Designing an antibody against an IS30-like helix-turn-helix protein

Let us begin with a histidine on a helix of our target, at a spot where hydrophobic side chains meet charged ones. The target is a bacterial transposase IS30-like HTH domain-containing protein, and the binder is an antibody Fv. Every structure and binding verdict here comes from computation, not experiment.

The target: MATYPSLVKKRMRTFYRSLNERDRRHYAAIEALKLGHGGIGYISQVLGCDQKTISREITELESDIEPSDPLRKKEEAVNA

The starting design: VH: EVQLQQSGPELVKPGASVKMSCKASGYTFTRRFMHWVKQKPGQGLEWIGYIIPFVNEVKYNEKFKGKATLTSDKSSSTAYMELSSLTSEDSAVYYCARGFVLSYWGQGTLVTVSA VL: DIVMTQSPATLSVTPGDRVSLSCRASQSINKNVHWYRQKSHESPRLLIKYATSLMSGIPSRFSGSGSGSDFTLSINSVEPEDVGVYYCQNGGPLTYTFGSGTKLEIK

A model of the two together, with the target as the first chain:
């Protein structure tokens, strides 16, 4: 499991907090993927976000099918 | 449908540089990694590096640091690779490939370095 | 760096044969290995991700197995269309190295 210096973690949290909800999920998923095994747990701890949310976003990123249409329609309807 | 359209073949002289492109369509360009892979004629695949357009972050195979430079342009959904100080060892087909796992590949760009 | 060692370098078979292609990682990578096939004059194609997960559109005669450092791609009954070079790849995160490949050809 990777460990980031405190300064790096602080910059990651600052960037994360500047993002909207969709981009927060995407950022967390990207950072977890970069770390490989144990990355979901570590990034959840670093960013303070839910592991299941990261896991779902990773599954979407690894999908052969662009998943934006069904999820985006549901998300837009709920958030409206 | 996901497509990666790479720029055409290059015939270049030793010592020059070349910059090739990989134009993406059929998906949100910033939501996926873009990898680059080298294949010399009759040989295997060699990973060069990736770029993450969302955060504009690049990771290189150590062998290619100083040789390859990866960039992207979000507005045109295009990834670029520049090869510098070309030698005959750089003659190869270069692929871009999308995803954290390389699930979609471009058609390749042939670079021929000839005196 | 993680070295991916493939064997054999060339495998000549008869249609209908069951074949197994070996890939060994220089250190444990769990199931973080991917398999590609490259037909002559084509781009590589992802066949199997994470050691065992068959990609959509790939025939069920293909399968993957292994965990840790020893991985196998199997073709239950080889067909002439299966000729090509098969590569395994370390799926990261430190490096994304490919094996040297196994050329599958029909006798």

H: and L: mark heavy- and light-chain residues, and unprefixed residues belong to the target. Numbering is sequential along each chain.

Our histidine is His26. At the start, H:Phe54 lies against it and against Phe15, Leu19, Asp23, Tyr27 and Ile30. Elsewhere, H:Arg32 pairs with Glu66, H:Glu57 pairs with Lys34, and H:Phe100 rests on Leu33. Each step mutates the running best, initially this design.

Step 1. Scoring of H:Arg32 to Tyr with L:Pro93 to Phe places predicted binding below the running best. In CDR-H1, the arginine lies against Leu61 and forms a salt bridge with Glu66, while the neutral tyrosine only grazes them. In CDR-L3, phenylalanine gives up the proline's contacts with Leu35 and Gly36. Either loss could matter, and we keep neither mutation.

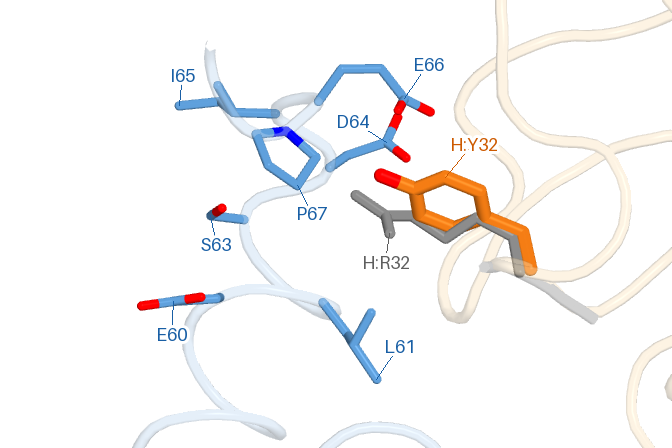
H:Arg32 to Tyr near Leu61 and Glu66, with the old side chain gray, the new one orange and target residues blue. Each close-up shows one of several predicted models, with close polar atoms joined by dashes; a bond that most other predictions lack is treated as absent in the text.

Step 2. Put simply, H:Tyr50 to Asp with H:Glu57 to Arg is predicted to make this binder stick far less tightly. Both sit in CDR-H2. The arginine pairs with Glu31, but brings a positive charge beside Lys34, the glutamate's former partner. The aspartate loses the tyrosine's faint touch on Lys34, and CDR-H1 loses contacts with His26, Ile30 and Leu61. Repulsion from Lys34 may contribute, and we discard the pair.

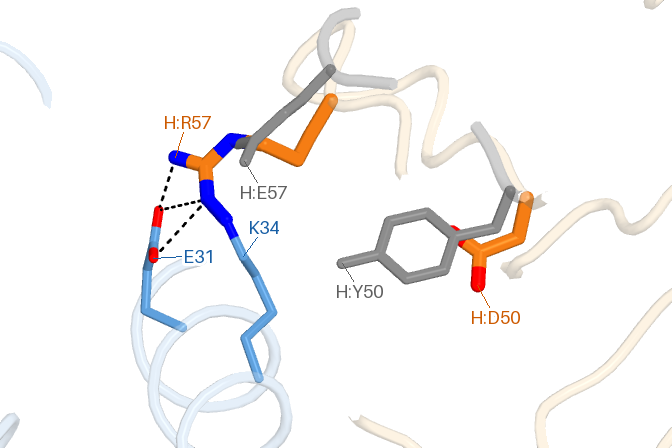
H:Glu57 to Arg and H:Tyr50 to Asp, with Glu31 and Lys34.

Step 3. What is modeled here is H:Arg32 to Trp with H:Phe54 to Tyr, and it appears to impair binding severely. No reliable pose emerges, so contacts cannot tell us why. Chemically, we remove the charge facing Glu66 and add a hydroxyl to the CDR-H2 ring in a largely hydrophobic patch. The starting design stays.

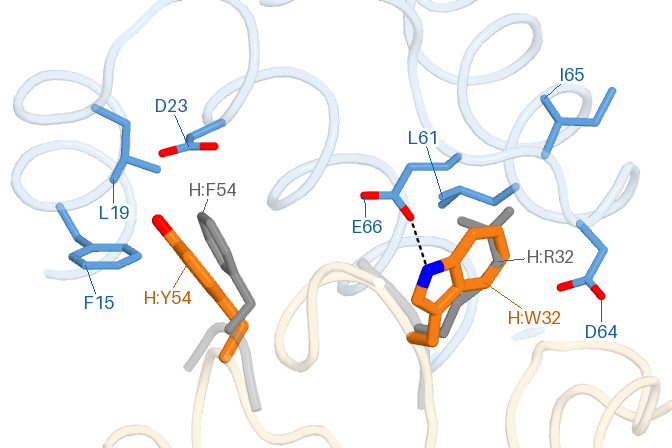
H:Phe54 to Tyr and H:Arg32 to Trp, with Phe15, Leu19, Leu61 and Glu66.

Step 4. In the variant carrying H:Tyr50 to Arg and H:Phe100 to Tyr, predicted binding is about as strong as in the running best. The arginine only brushes Lys34, as its predecessor does. In CDR-H3, the new tyrosine keeps Leu33 and reaches Glu62, while L:Pro93 trades Leu35 for Lys34. With no evident benefit, we retain neither mutation.

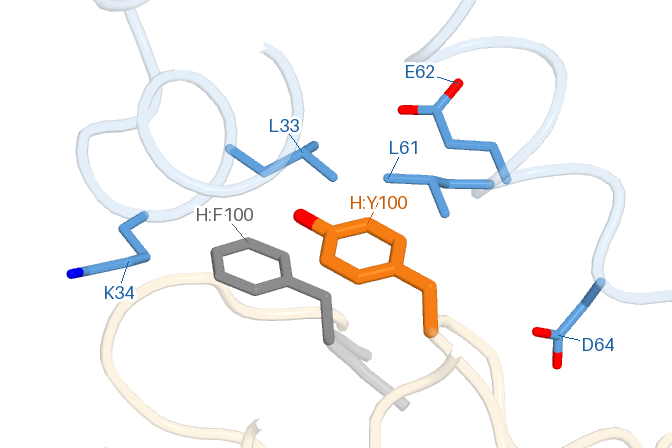
H:Phe100 to Tyr, with Leu33, Leu61 and Glu62.

Step 5. The expected affinity for H:Arg32 to Leu with L:Pro93 to Tyr is compromised. Leucine preserves the packing against Leu61 but cannot form the salt bridge with Glu66. The tyrosine meets Met1 and Leu35, and H:Thr28 gains a hydrogen bond to Glu66, yet H:Phe54 loses Ile30. Packing alone may be a poor substitute for the arginine's charge. We drop both.

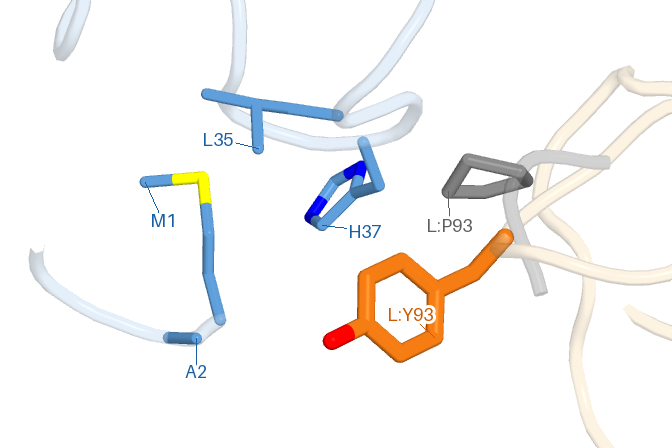
L:Pro93 to Tyr near Met1 and Leu35, with the old binder laid onto the new pose.

Step 6. Scoring of H:Arg32 to Lys with H:Phe54 to Asp puts predicted binding far below the running best. The binder's placement is too uncertain to read contacts from. Lysine keeps the positive charge, whereas aspartate replaces a ring with an acid near hydrophobic residues and Asp23. The aspartate seems the likelier cause, but we cannot separate them, and both are dropped.

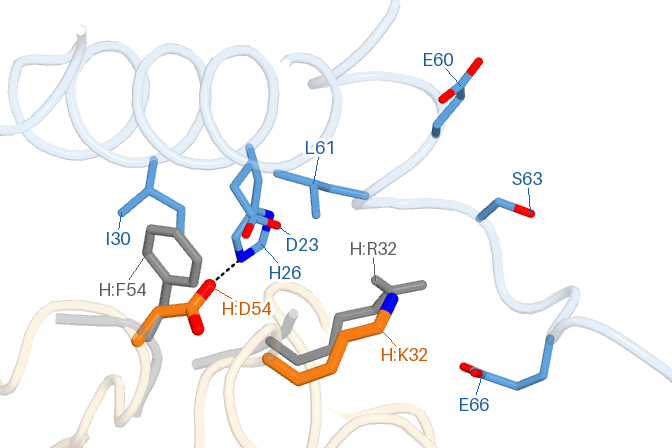
H:Phe54 to Asp and H:Arg32 to Lys, with Asp23, His26, Ile30 and Glu66.

Step 7. Put simply, H:Tyr27 to Pro with H:Phe33 to Tyr makes the modeled binder hold much less tightly. H:Phe33 rests on Ile30, but its replacement only skims Leu33. The pose shifts, H:Arg31 exchanges its salt bridge to Glu57 for one to Asp23, and H:Arg32 loses its packing against Leu61. Although the proline hardly meets the target, its rigid backbone may reshape CDR-H1. Neither is kept.

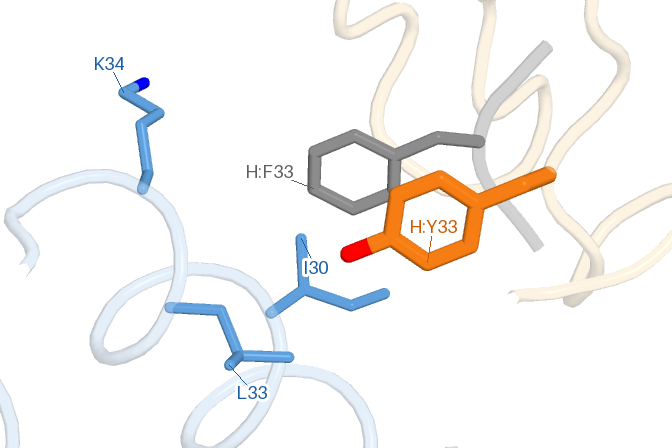
H:Phe33 to Tyr, with Ile30, Leu33 and Lys34.

Step 8. Here we model H:Arg32 to Val with L:Ser56 to Thr, and the pair appears to impair binding. The short valine scarcely reaches Leu61 and offers Glu66 no charge. In CDR-L2, threonine loses only a marginal contact with Asp64, so the missing arginine is the more plausible cause. We stay with the starting design.

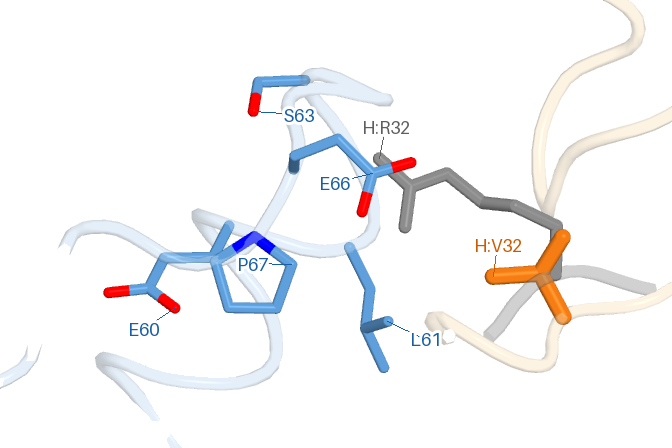
H:Arg32 to Val, with Leu61 and Glu66.

Step 9. In the variant with H:Phe54 to Met and H:Glu57 to Trp, the computed bond with the target is weaker than in the running best. Methionine stays in the patch but loses Leu19 and Ile30, perhaps because a slender chain covers less than a ring. Tryptophan lies against Lys34 without a salt bridge, and the pose shifts. We set both aside.

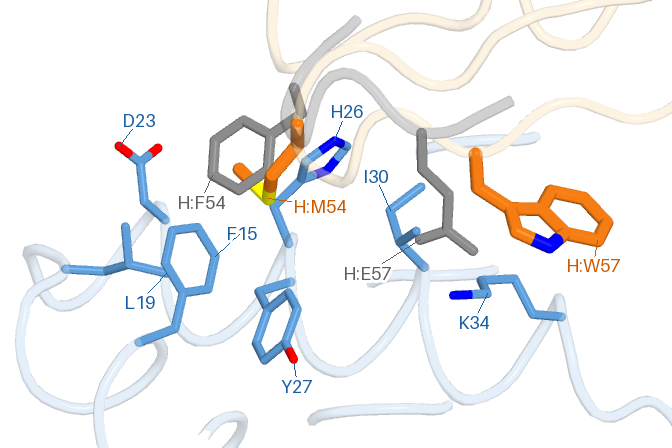
H:Phe54 to Met and H:Glu57 to Trp, with Phe15, Leu19, His26, Ile30 and Lys34.

Step 10. The predicted affinity for H:Phe100 to Trp with L:Ser56 to Thr is essentially unaltered. The larger ring still rests on Leu33 and finds nothing new, and the threonine again has no stable contact. Its apparent harmlessness here supports blaming the valine in step 8. The running best stands.

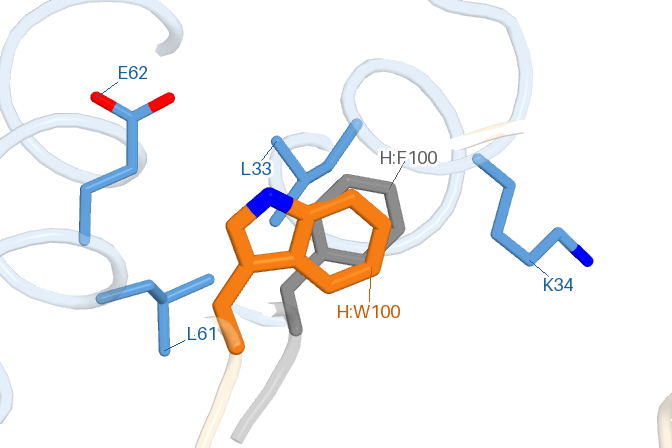
H:Phe100 to Trp, with Leu33, Leu61 and Glu62.

Step 11. Scoring of H:Thr30 to Ser with H:Tyr50 to Leu leaves predicted binding roughly level with the running best. Serine loses the threonine's backbone hydrogen bond to His26, and leucine loses a faint contact with Lys34. H:Arg31 may compensate, bonding to His26 through its own backbone and pairing with Asp23. We carry neither forward.

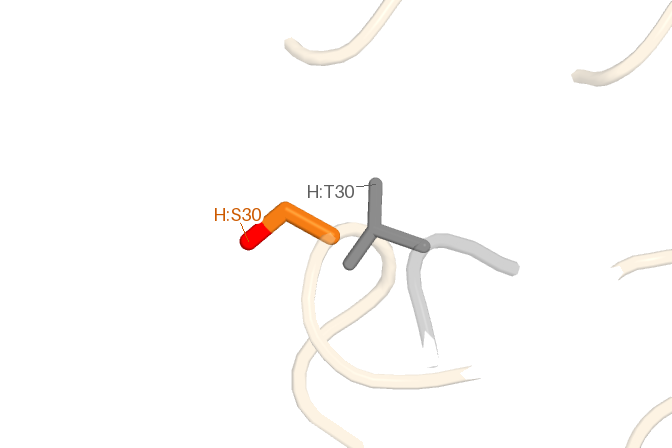
H:Thr30 to Ser, with no target residue near enough to draw.

Step 12. Put simply, H:Phe100 to Leu with L:Asn32 to Lys is predicted to make the binder stick more tightly. Leucine keeps Leu33 and adds Leu61 and Glu62. Hydrogen bonds involving backbone atoms now link Asp64 to H:Arg98, H:Leu100 and H:Ser103, although L:Lys49 and L:Tyr50 lose theirs to Glu62. The smaller, branched side chain may let CDR-H3 settle closer. The new CDR-L1 lysine only grazes Glu62, but its charge could also help. Both mutations enter the running best.

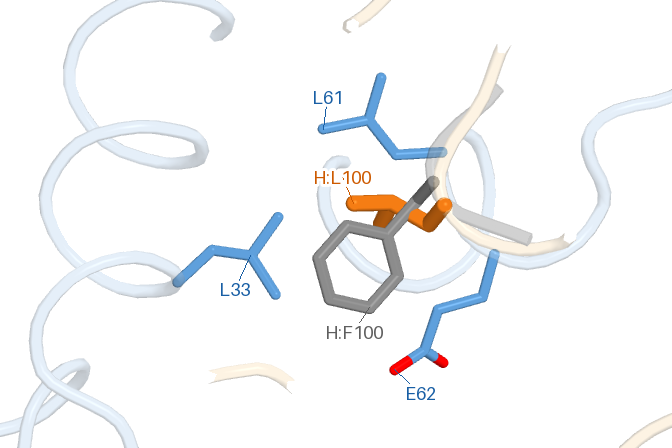
H:Phe100 to Leu among Leu33, Leu61 and Glu62, with the old binder laid onto the new pose.

Step 13. What we model in this case is L:Leu94 to Gln with L:Thr95 to Leu, and binding appears largely unaffected. Glutamine turns a glancing CDR-L3 contact into a hydrogen bond with the backbone of Lys34, while its neighbor still makes no lasting contact. H:Thr30 loses its bond to His26, possibly offsetting the gain. We keep neither.

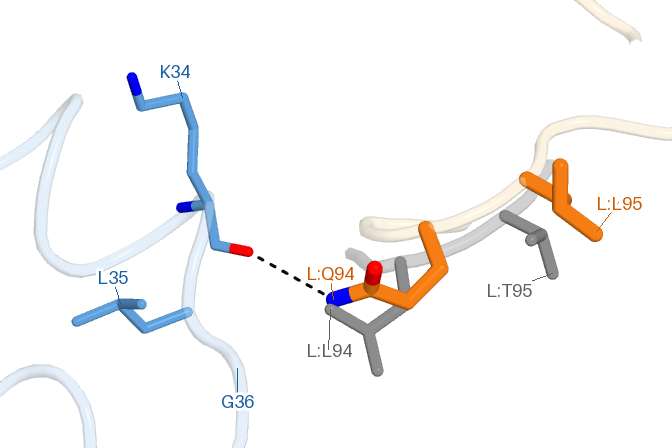
L:Leu94 to Gln and L:Thr95 to Leu, with Lys34, Leu35 and Gly36.

Step 14. In the variant combining H:Tyr50 to Ser and H:Gly99 to Tyr, modeled binding is weaker than in the running best. Light touches on Lys34 and Asp64 disappear at these positions. H:Arg98 and H:Ser103 release Asp64, while the light chain regains its hydrogen bonds to Glu62. Perhaps glycine permits a CDR-H3 shape that tyrosine cannot adopt. Both mutations are discarded.

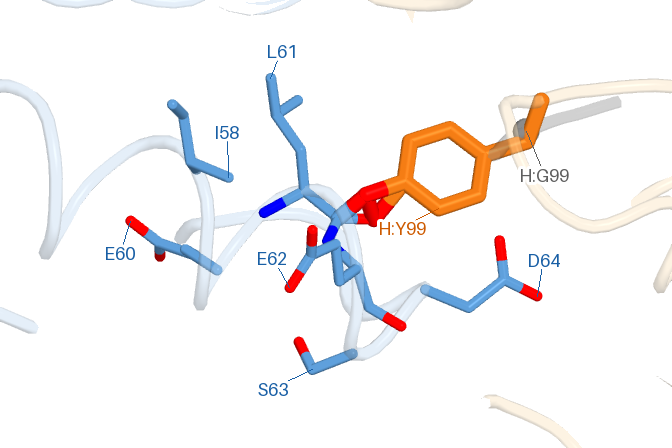
H:Gly99 to Tyr, with Leu61, Glu62 and Asp64.

Step 15. The expected affinity for H:Glu57 to Asp with H:Val101 to Ala is improved. The shorter acid keeps the salt bridge to Lys34 and no longer sits close to Glu31, which plausibly eases repulsion. H:Val55 also gains contact with Phe15. In CDR-H3, alanine gives up the valine's packing against Asp64, and H:Ser103 lets go of it too. We cannot divide the credit, and both join the running best.

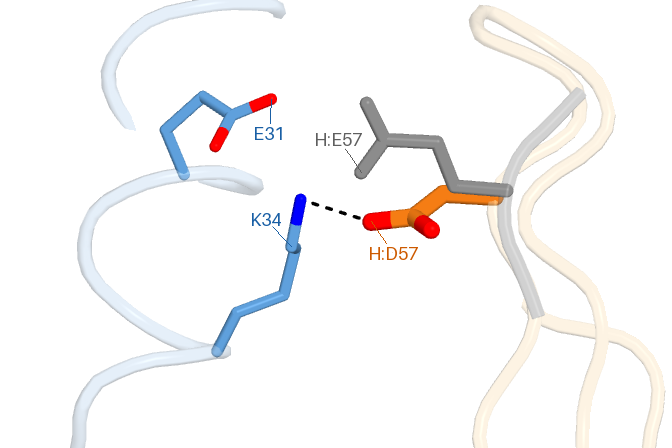
H:Glu57 to Asp, with Glu31 and Lys34.

Step 16. Scoring of H:Phe54 to Tyr with H:Leu100 to Tyr places predicted binding far below the running best. H:Tyr100 keeps the leucine's partners, but H:Tyr54 loses Leu19 and Asp23. Its neighbor H:Val55 loses Phe15 and Ile30, and H:Arg32 loses a hydrogen bond to the backbone of Leu61. Together with step 3, this suggests that the patch accommodates a hydroxyl poorly. We drop the pair.

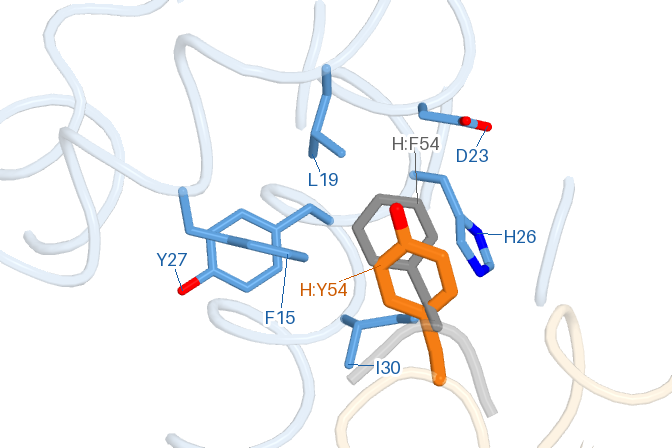
H:Phe54 to Tyr, with Phe15, Leu19, Asp23, His26, Tyr27 and Ile30.

Our overall best comes from step 15 and is predicted to bind far better than the start. It carries H:Glu57 to Asp, H:Phe100 to Leu, H:Val101 to Ala and L:Asn32 to Lys, and its modeled interface is confident.

The final design: VH: EVQLQQSGPELVKPGASVKMSCKASGYTFTRRFMHWVKQKPGQGLEWIGYIIPFVNDVKYNEKFKGKATLTSDKSSSTAYMELSSLTSEDSAVYYCARGLALSYWGQGTLVTVSA VL: DIVMTQSPATLSVTPGDRVSLSCRASQSINKKVHWYRQKSHESPRLLIKYATSLMSGIPSRFSGSGSGSDFTLSINSVEPEDVGVYYCQNGGPLTYTFGSGTKLEIK

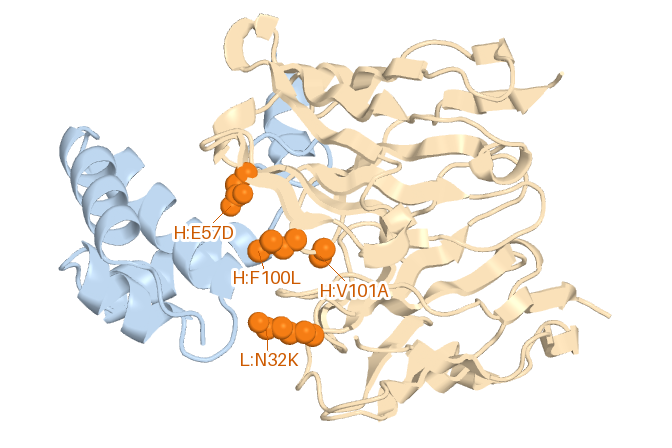
The final complex, with the target pale blue, the binder pale orange and side chains that differ from the start as orange spheres.

So what does this target want? The mutations come in pairs, so advice on any single position is an inference. The predictions favor an interface carried by the heavy chain, with H:Phe54 against His26 and its hydrophobic neighbors, supported by H:Phe33, H:Ile52 and H:Val55 around Ile30. They favor the long, positive H:Arg32 facing Glu66, the short acid H:Asp57 reaching Lys34 while clearing Glu31, and the aliphatic H:Leu100 spanning Leu33, Leu61 and Glu62, accompanied by L:Lys32 and H:Ala101.

They argue against replacing H:Arg32 or H:Phe54, even with close relatives, and against removing the acid beside Lys34. They also suggest avoiding proline in place of H:Tyr27, a hydroxyl on H:Phe33 and bulk in place of H:Gly99.